Researcher: The target is ClpS, the bacterial ATP-dependent Clp protease adapter protein: MVAKGSDFETEIKEEIIVAEPRRFKVILLNDDYSTMDFVVEVLMVIFNKNFDEALGVMLKVHNEGRGVCGIYPYDVAETKVSQVKKKAEESGFPLRAILEEC

The starting antibody Fv, numbered sequentially along each chain, is: VH: EVQLVESGGGLVQPGGSLRLSCAASGFAFSRAEMNWVRQAPGKGLEWVGQIQTKAHSYTTHYAESVKGRFTISRDDSKNSLYLQMNSLKTEDTAVYYCARDPKGFSGGSAYWGQGTTVTVSS VL: DIVMTQTPLSLSVTPGQPASISCKSSQSVQSRLGITFLNWVLQKPGQSPQRLIYEVSKRDSGVPDRFSGSGSGTDFTLKISRVEAEDVGVYYCMQNLELPTFGQGTKLEIK

A model of the two together, with the target as the first chain:
Amino acid sequence: MVAKGSDFETEIKEEIIVAEPRRFKVILLNDDYSTMDFVVEVLMVIFNKNFDEALGVMLKVHNEGRGVCGIYPYDVAETKVSQVKKKAEESGFPLRAILEEC
Amino acid sequence: EVQLVESGGGLVQPGGSLRLSCAASGFAFSRAEMNWVRQAPGKGLEWVGQIQTKAHSYTTHYAESVKGRFTISRDDSKNSLYLQMNSLKTEDTAVYYCARDPKGFSGGSAYWGQGTTVTVSS
Amino acid sequence: DIVMTQTPLSLSVTPGQPASISCKSSQSVQSRLGITFLNWVLQKPGQSPQRLIYEVSKRDSGVPDRFSGSGSGTDFTLKISRVEAEDVGVYYCMQNLELPTFGQGTKLEIK
Repeated sequence: MVAKGSDFETEIKEEIIVAEPRRFKVILLNDDYSTMDFVVEVLMVIFNKNFDEALGVMLKVHNEGRGVCGIYPYDVAETKVSQVKKKAEESGFPLRAILEEC
Repeated sequence: EVQLVESGGGLVQPGGSLRLSCAASGFAFSRAEMNWVRQAPGKGLEWVGQIQTKAHSYTTHYAESVKGRFTISRDDSKNSLYLQMNSLKTEDTAVYYCARDPKGFSGGSAYWGQGTTVTVSS
Repeated sequence: DIVMTQTPLSLSVTPGQPASISCKSSQSVQSRLGITFLNWVLQKPGQSPQRLIYEVSKRDSGVPDRFSGSGSGTDFTLKISRVEAEDVGVYYCMQNLELPTFGQGTKLEIK
């Protein structure tokens, strides 16, 4: 009678499911210098938001100090943070994003 | 801590010139649009002019009452804002404030200096 | 230029009583992103101006909650729910959607 095999396989499946690739929020931070139009542009260009979505995220960051731009695997999330930094530097703004694990 | 300190005020005759300075500290001055605001004795606040950042080519704007007579400049390496006032009139008598009025993303804090007094009188 | 018009220009209030100041703009001070650039500035006797309220109703840090701003379109109001002695001074509405302009000021006194 082989009842133990299914328990072992269940633990392995649950462990494998629990060990899914880590996902990270990319969080935009407000500042005193970046313009609202630039932030909307960043959200549309880098995070693929349409205007209404970008406006919603921009307003959340404006009102609350931070907002989630998207959720990605680590490598993609890190790339998005770097793209924000580069685009902000090119435009003369201190706009930043950070990572936060889900 | 943010500080804005104006200097250079004084007594000058009509037709004369004066240069005001504003020393800034406690914030990223080079990233901020800066303003001059004045207040004549017993009167309200009047915006004088504005200078934008290097990213916007240091573009300046002026109230009609001072256009052509006043010139705003800045030196980002010294965290300093300047107001060159030429062809002064008695109507220019006021306390002059430098001010950071943020129009940026955060809505940020607005800051005003203590002011410097300009008196234009014969 | 956007003209800002305040009423009343002078206000005398018994301590503990409410005060209300009206500000009208000659045109909308709302950006295309929906942000309304209407501010209230206080100048206490012998002091430099300080901003109290931005974006119609948002209080700056350290501003007591007895101060509230409201309004829409071109009509805005600053209210003080219970006036205190420290509230004396001149209150200005100011727009910074475009090049900044100030209202004439409202002098608040304690009677």

What does the site look like?

Modeller: The structures and outcomes here all come from prediction rather than measurement. VH CDR3 lies along the target loop from Asn30 to Ser34, with VH Phe105 reaching the target's helical Val39, Met58, Val61 and His62. VH Ala28 and Arg31 rest against target Tyr33. VL Leu33 and Ile35 cover a largely hydrophobic patch around target Met36, VL Arg32 forms a salt bridge with target Asp37, and VL Glu55 and Lys58 hydrogen-bond to target His62.

Researcher: VH G108I with VL E55D: good idea or bad idea for binding?

Modeller: Bad idea; predicted binding drops. VL Glu55 hydrogen-bonds to target His62, and VH Gly108 grazes target Asp32. The mutant has no reliable pose. Aspartate may be too short or isoleucine too bulky, but their effects can't be separated.

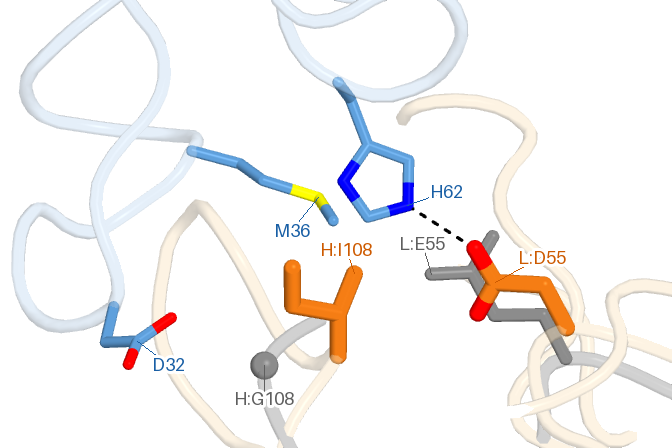
VL E55D and VH G108I near target Asp32, Met36 and His62, with old side chains gray, new ones orange and target residues blue. Only one of the repeated predictions is pictured each time, with dashes for its possible hydrogen bonds; the discussion ignores those that don't recur across predictions.

Researcher: Summarise the binding consequence of VL I35M.

Modeller: Greatly reduced binding is predicted. VL Ile35 sits against target Met36 and Leu59, and the mutant can't be placed with confidence. A compact, branched side chain may fit there better than flexible methionine.

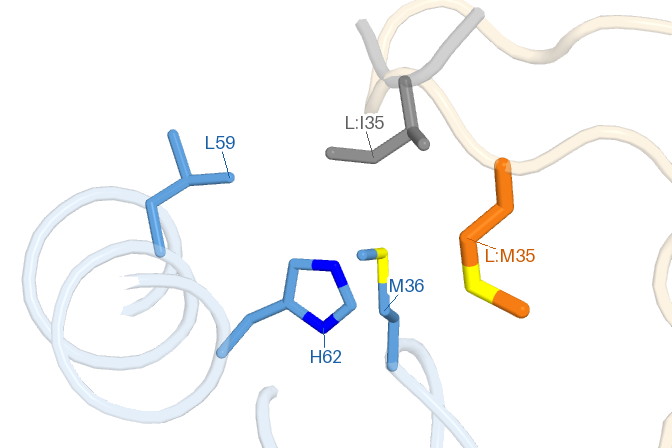
VL I35M beside target Met36, Leu59 and His62.

Researcher: Is binding impaired by VH R100N with VL L33P?

Modeller: Yes, severely, in the prediction. VH Arg100 only skims target Asp32 and Tyr33, whereas VL Leu33 covers target Met36, Asp37, Phe51 and Leu55. No dependable pose emerges. Proline could remove that packing and distort the loop, though the VH substitution may contribute.

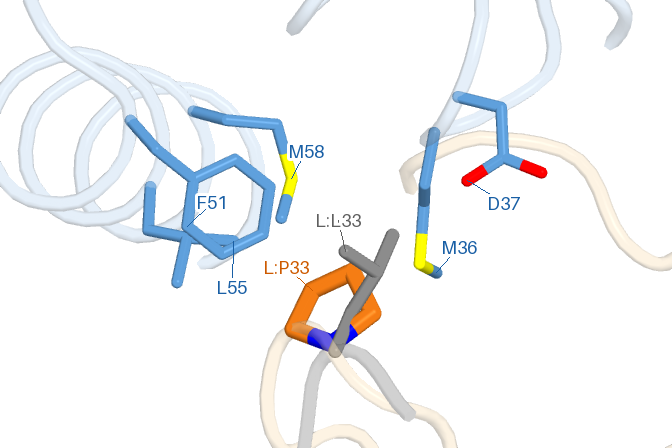
VL L33P with target Met36, Asp37, Phe51, Leu55 and Met58.

Researcher: Evaluate the effect of VH R100Y with VH G107T on affinity.

Modeller: Computed affinity decreases, so the start remains the current lead. Both original residues make only glancing contact, VH Gly107 with target His62. The mutant's placement is uncertain, and contacts don't explain the loss.

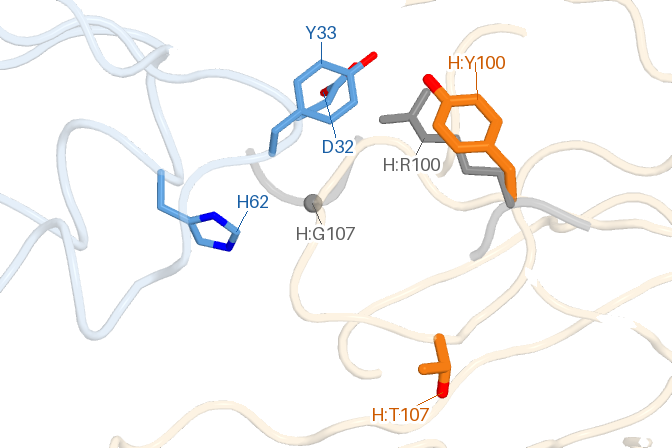
VH R100Y and G107T laid onto the earlier design's pose, near target Asp32, Tyr33 and His62.

Researcher: What's the binding verdict on VL L33Y?

Modeller: Favorable: stronger predicted binding, making this the current lead. Tyrosine keeps leucine's partners, extends to target Val40 and Met58, and hydrogen-bonds to target Asp37. VL Ile35 also gains contact with target His62. A large ring with a polar tip seems to suit this hydrophobic patch with its acidic edge.

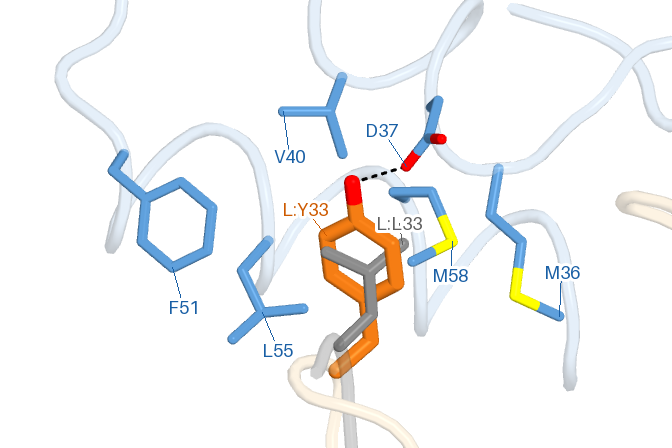
VL L33Y among target Met36, Asp37, Val40, Phe51, Leu55 and Met58.

Researcher: Does VH H56W with VL F37Y confer improved recognition?

Modeller: No, modelled recognition worsens. VH His56 brushes target Phe93, while tryptophan finds no lasting contact. At VL 37, packing against target Met36 fades to a light touch, and VL Ile35 loses target His62. Either substitution could be responsible.

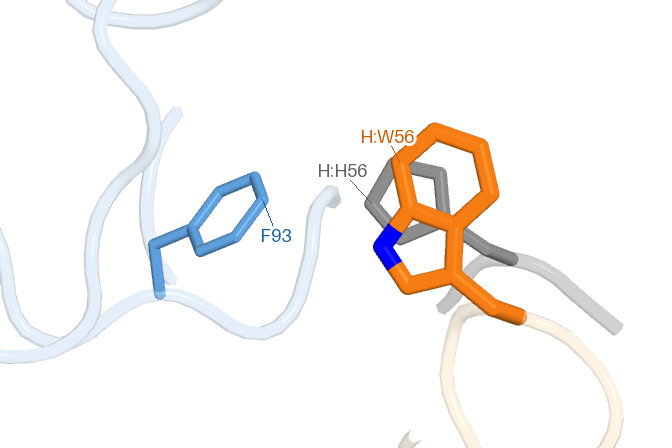
VH H56W near target Phe93.

Researcher: VH F27S with VH H56F: good idea or bad?

Modeller: Bad idea; expected affinity falls. VH Phe56 gains packing against target Thr35 and Phe93, but VH 27 loses its faint contact with target Tyr33, and VH Ala28 its backbone hydrogen bond to that residue. VH Arg100 trades its bond to the target Asp32 backbone for a salt bridge with Asp32 and a bond to target Tyr33. Removing VH Phe27 may unsettle CDR1, although that change isn't isolated.

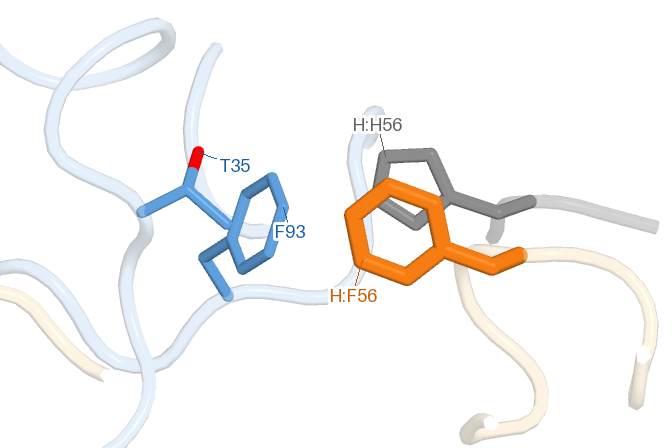
VH H56F with target Thr35 and Phe93.

Researcher: Summarise what VH F105I with VH S106K does to binding.

Modeller: Enhanced binding is predicted, and both enter the current lead. VH Ile105 keeps the backbone hydrogen bonds to target Ser34 and His62 and most of the packing, losing target Leu95 and gaining Asp31. VH Lys106 retains the backbone-to-backbone bond with target Asp31 but exchanges serine's other bonds for packing along target Asn30 to Asp32. Isoleucine may fit the hydrophobic surface better, or lysine may suit the acidic loop.

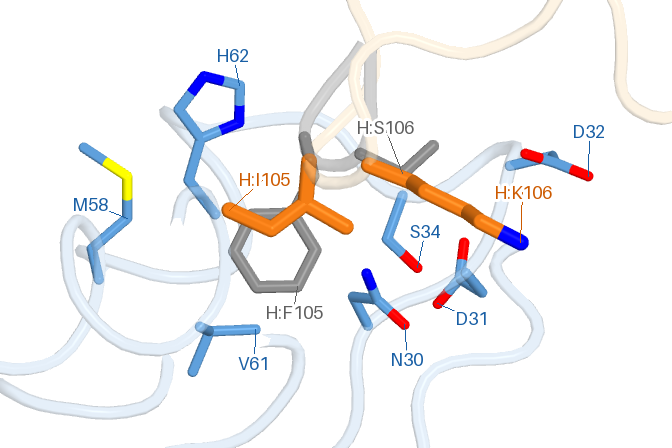
VH F105I and S106K with target Asn30, Asp31, Asp32, Ser34, Met58, Val61 and His62.

Researcher: Is binding impaired by VH R31K?

Modeller: No, predicted binding is preserved, and the current lead keeps arginine. Lysine still lies against target Tyr33 and Pro94. The hydrogen bond to the target Gly92 backbone disappears, as does VH Arg100's packing against target Tyr33, apparently at little cost.

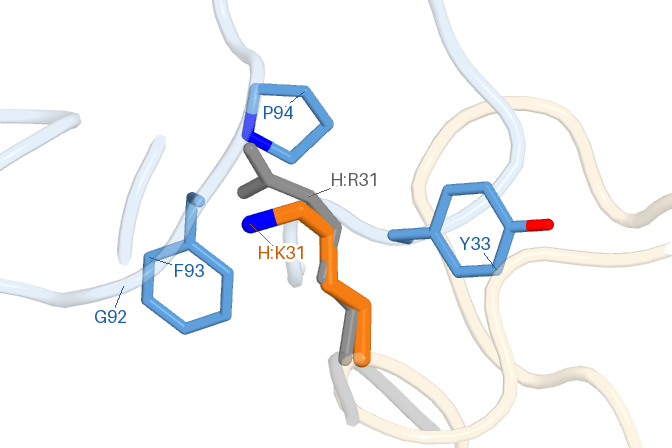
VH R31K beside target Tyr33, Gly92, Phe93 and Pro94.

Researcher: Evaluate the effect of VH G104S on affinity.

Modeller: Computed affinity increases, and serine joins the current lead. Glycine only grazes target Ser34, Met36 and His62. Serine hydrogen-bonds to the target Asp32 backbone and nestles against target Asp32 and Tyr33, so a small polar side chain probably fills unused space while anchoring the loop.

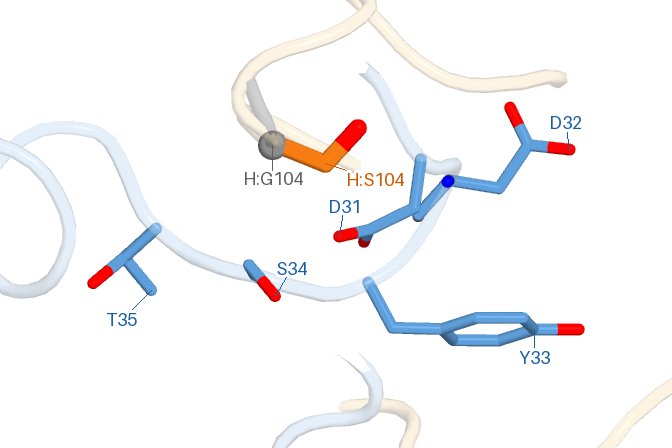
VH G104S along target Asp31 to Thr35.

Researcher: What's the verdict on VH I105L with VL I35T?

Modeller: Unfavorable: weaker predicted binding. VH Leu105 keeps its backbone bonds but loses packing against target Asp31, Ser34, Met36 and His62. VL Thr35 holds target Met36 but gives up Leu59 and His62. Thinner packing at either position could explain it.

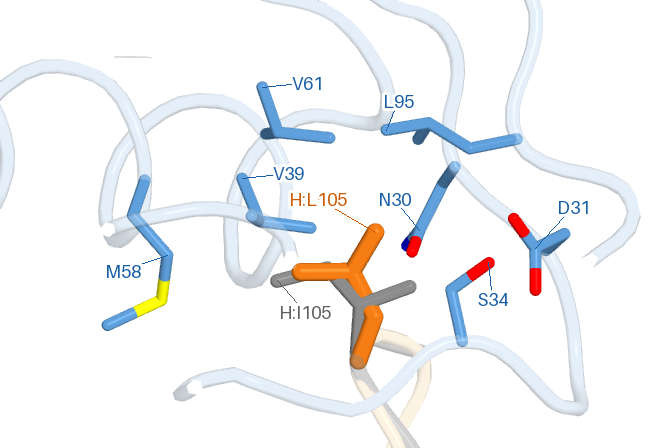
VH I105L with target Asn30, Asp31, Ser34, Val39, Met58, Val61 and Leu95.

Researcher: Does VH D101F with VH K106S improve recognition?

Modeller: Yes, modelled recognition improves, and this mutant becomes the current lead. Restoring VH Ser106 replaces lysine's packing with additional hydrogen bonds to target Asn30, Asp31 and Asp32, though VH Ile105 loses target Asn30. Neither residue at VH 101 contacts the target consistently. The gain may come from serine's bonds, an indirect effect of phenylalanine on the loop, or both.

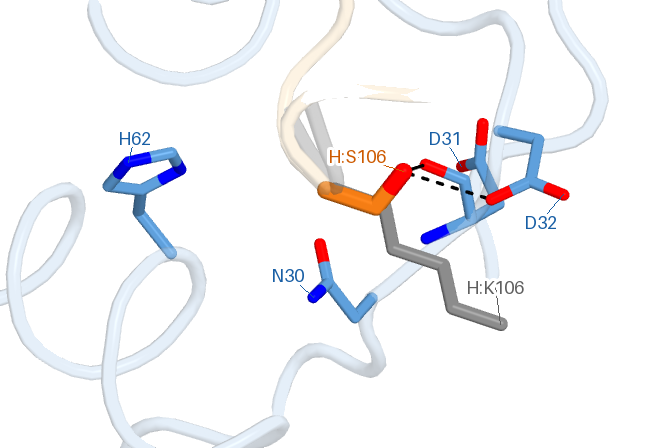
VH K106S near target Asn30, Asp31, Asp32 and His62.

Researcher: VL Y33K: good idea or bad?

Modeller: Bad idea; predicted binding drops sharply. VL Tyr33 spans the hydrophobic patch and bonds to target Asp37, whereas the lysine mutant has no trustworthy pose. A positive charge near that aspartate apparently can't replace the ring.

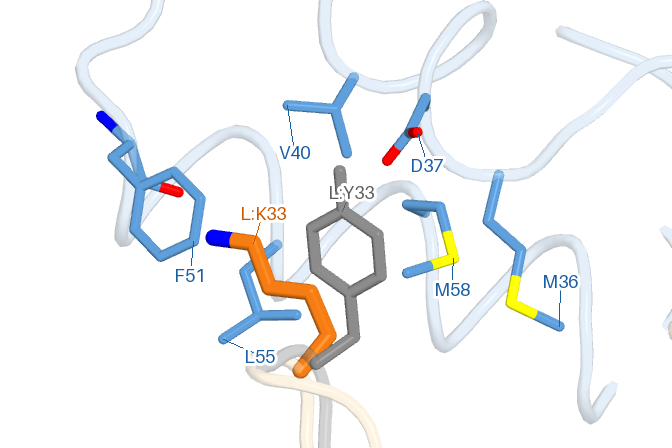
VL Y33K laid onto the earlier design's pose, with target Met36, Asp37, Val40, Phe51, Leu55 and Met58.

Researcher: Summarise the consequence of VH R31I with VL Y33S.

Modeller: Reduced binding is expected. VH Ile31 keeps target Tyr33 and Pro94 but loses the Gly92 bond. VL Ser33 scarcely reaches the patch and lacks the bond to target Asp37, while VL Phe37 loses target Met36. Extra packing by VH Ile105 and VL Glu55 doesn't compensate. The missing ring is the likelier cause, since VH R31K tolerates losing the same bond to target Gly92.

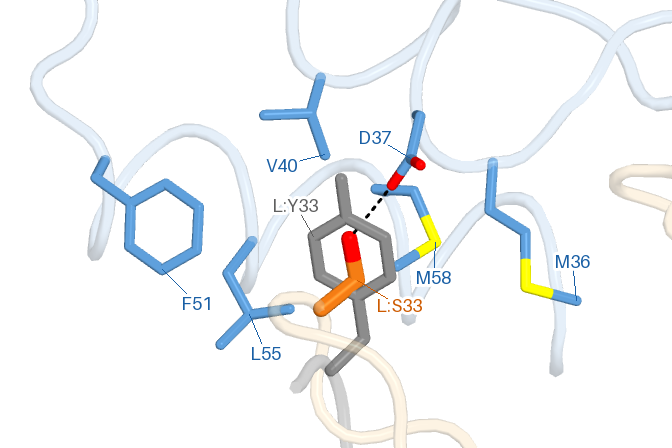
VL Y33S with target Met36, Asp37, Val40, Phe51, Leu55 and Met58.

Researcher: Is binding impaired by VH R100M with VH G108Y?

Modeller: Yes, the predicted loss is large. In the current lead, VH Arg100 bonds to the target Asp32 backbone and leans on target Tyr33; methionine merely brushes that tyrosine. VH Tyr108, like glycine, hardly meets target Asp32. VH Arg31 loses its bond to target Gly92, though VL Glu55 gains packing against target His62. Lost arginine contacts and crowding at VH 108 are both plausible causes.

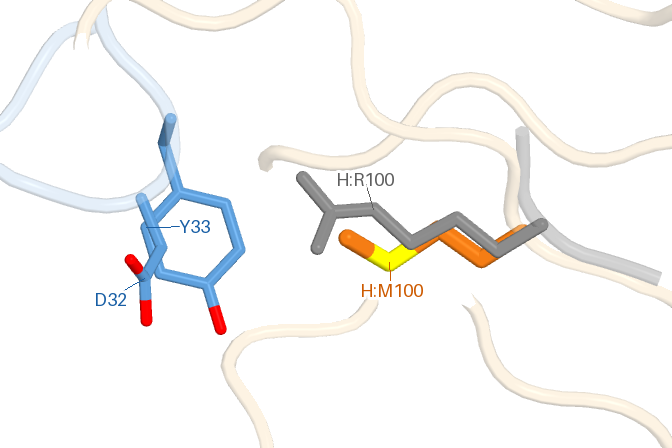
VH R100M beside target Asp32 and Tyr33.

Researcher: Evaluate the effect of VH R31Y on affinity.

Modeller: No discernible effect on computed affinity, so arginine stays. Tyrosine keeps target Tyr33 and Pro94 and, along with VH Ala55, gains packing against target Gly92 and Phe93, but the hydrogen bond to Gly92 goes. Extra contact here seems to bring little.

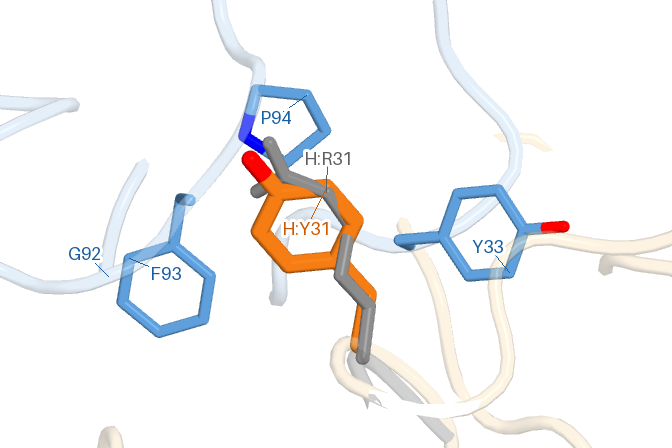
VH R31Y with target Tyr33, Gly92, Phe93 and Pro94.

Researcher: What's the verdict on VH R31K with VH G107D?

Modeller: Unfavorable: weaker modelled binding. VH Lys31 again keeps its packing without the bond to target Gly92. VH Asp107, like glycine, only skims target His62, but VL Lys58 loses its hydrogen bond to that histidine. Since VH R31K alone is neutral in an earlier lead, aspartate is the likely cause, perhaps through its charge or by restricting the loop.

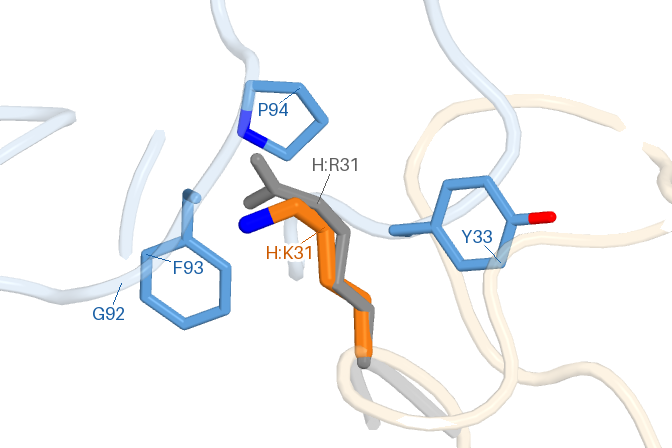
VH R31K near target Tyr33, Gly92, Phe93 and Pro94.

Researcher: Which design comes out best overall?

Modeller: The one carrying VL L33Y and VH D101F, G104S and F105I, with VH 106 back at serine. Its predicted binding is far better than the start's, and its interface is modelled with confidence: VH: EVQLVESGGGLVQPGGSLRLSCAASGFAFSRAEMNWVRQAPGKGLEWVGQIQTKAHSYTTHYAESVKGRFTISRDDSKNSLYLQMNSLKTEDTAVYYCARFPKSISGGSAYWGQGTTVTVSS VL: DIVMTQTPLSLSVTPGQPASISCKSSQSVQSRYGITFLNWVLQKPGQSPQRLIYEVSKRDSGVPDRFSGSGSGTDFTLKISRVEAEDVGVYYCMQNLELPTFGQGTKLEIK

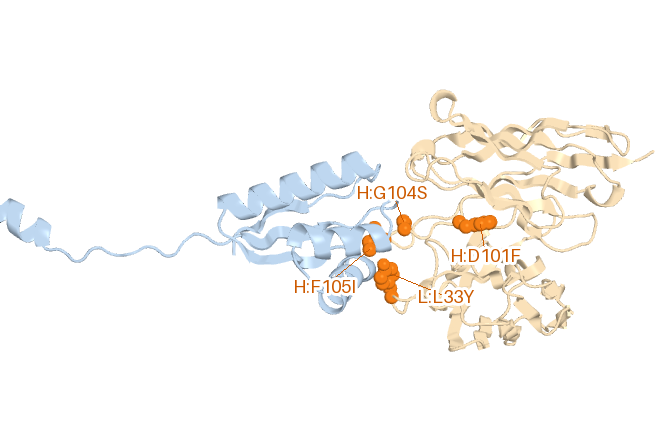
The whole final complex, with the target pale blue, the binder pale orange and side chains that differ from the start as orange spheres.

Researcher: What does this target want from a binder?

Modeller: The predictions favor hydrophobic packing on its helices and hydrogen bonds along its Asn30 to Ser34 loop. On the helices, that means tyrosine at VL 33, covering the patch and bonding to target Asp37, with branched isoleucines at VL 35 and VH 105. Along the loop, it means small polar serines at VH 104 and 106, alongside VH Arg100. The best design also keeps VL Arg32 paired with target Asp37, VL Phe37 against target Met36, and VL Glu55 and Lys58 bonded to target His62. VH 31 is tolerant, accepting arginine, lysine or tyrosine.

The predictions disfavor lysine at VL 33 and methionine at VL 35. With less certainty, because the substitutions come in pairs, they also argue against proline or serine at VL 33, threonine at VL 35, larger aromatics at VH 56, replacing VH Arg100, and adding side chains at VH Gly107 or Gly108.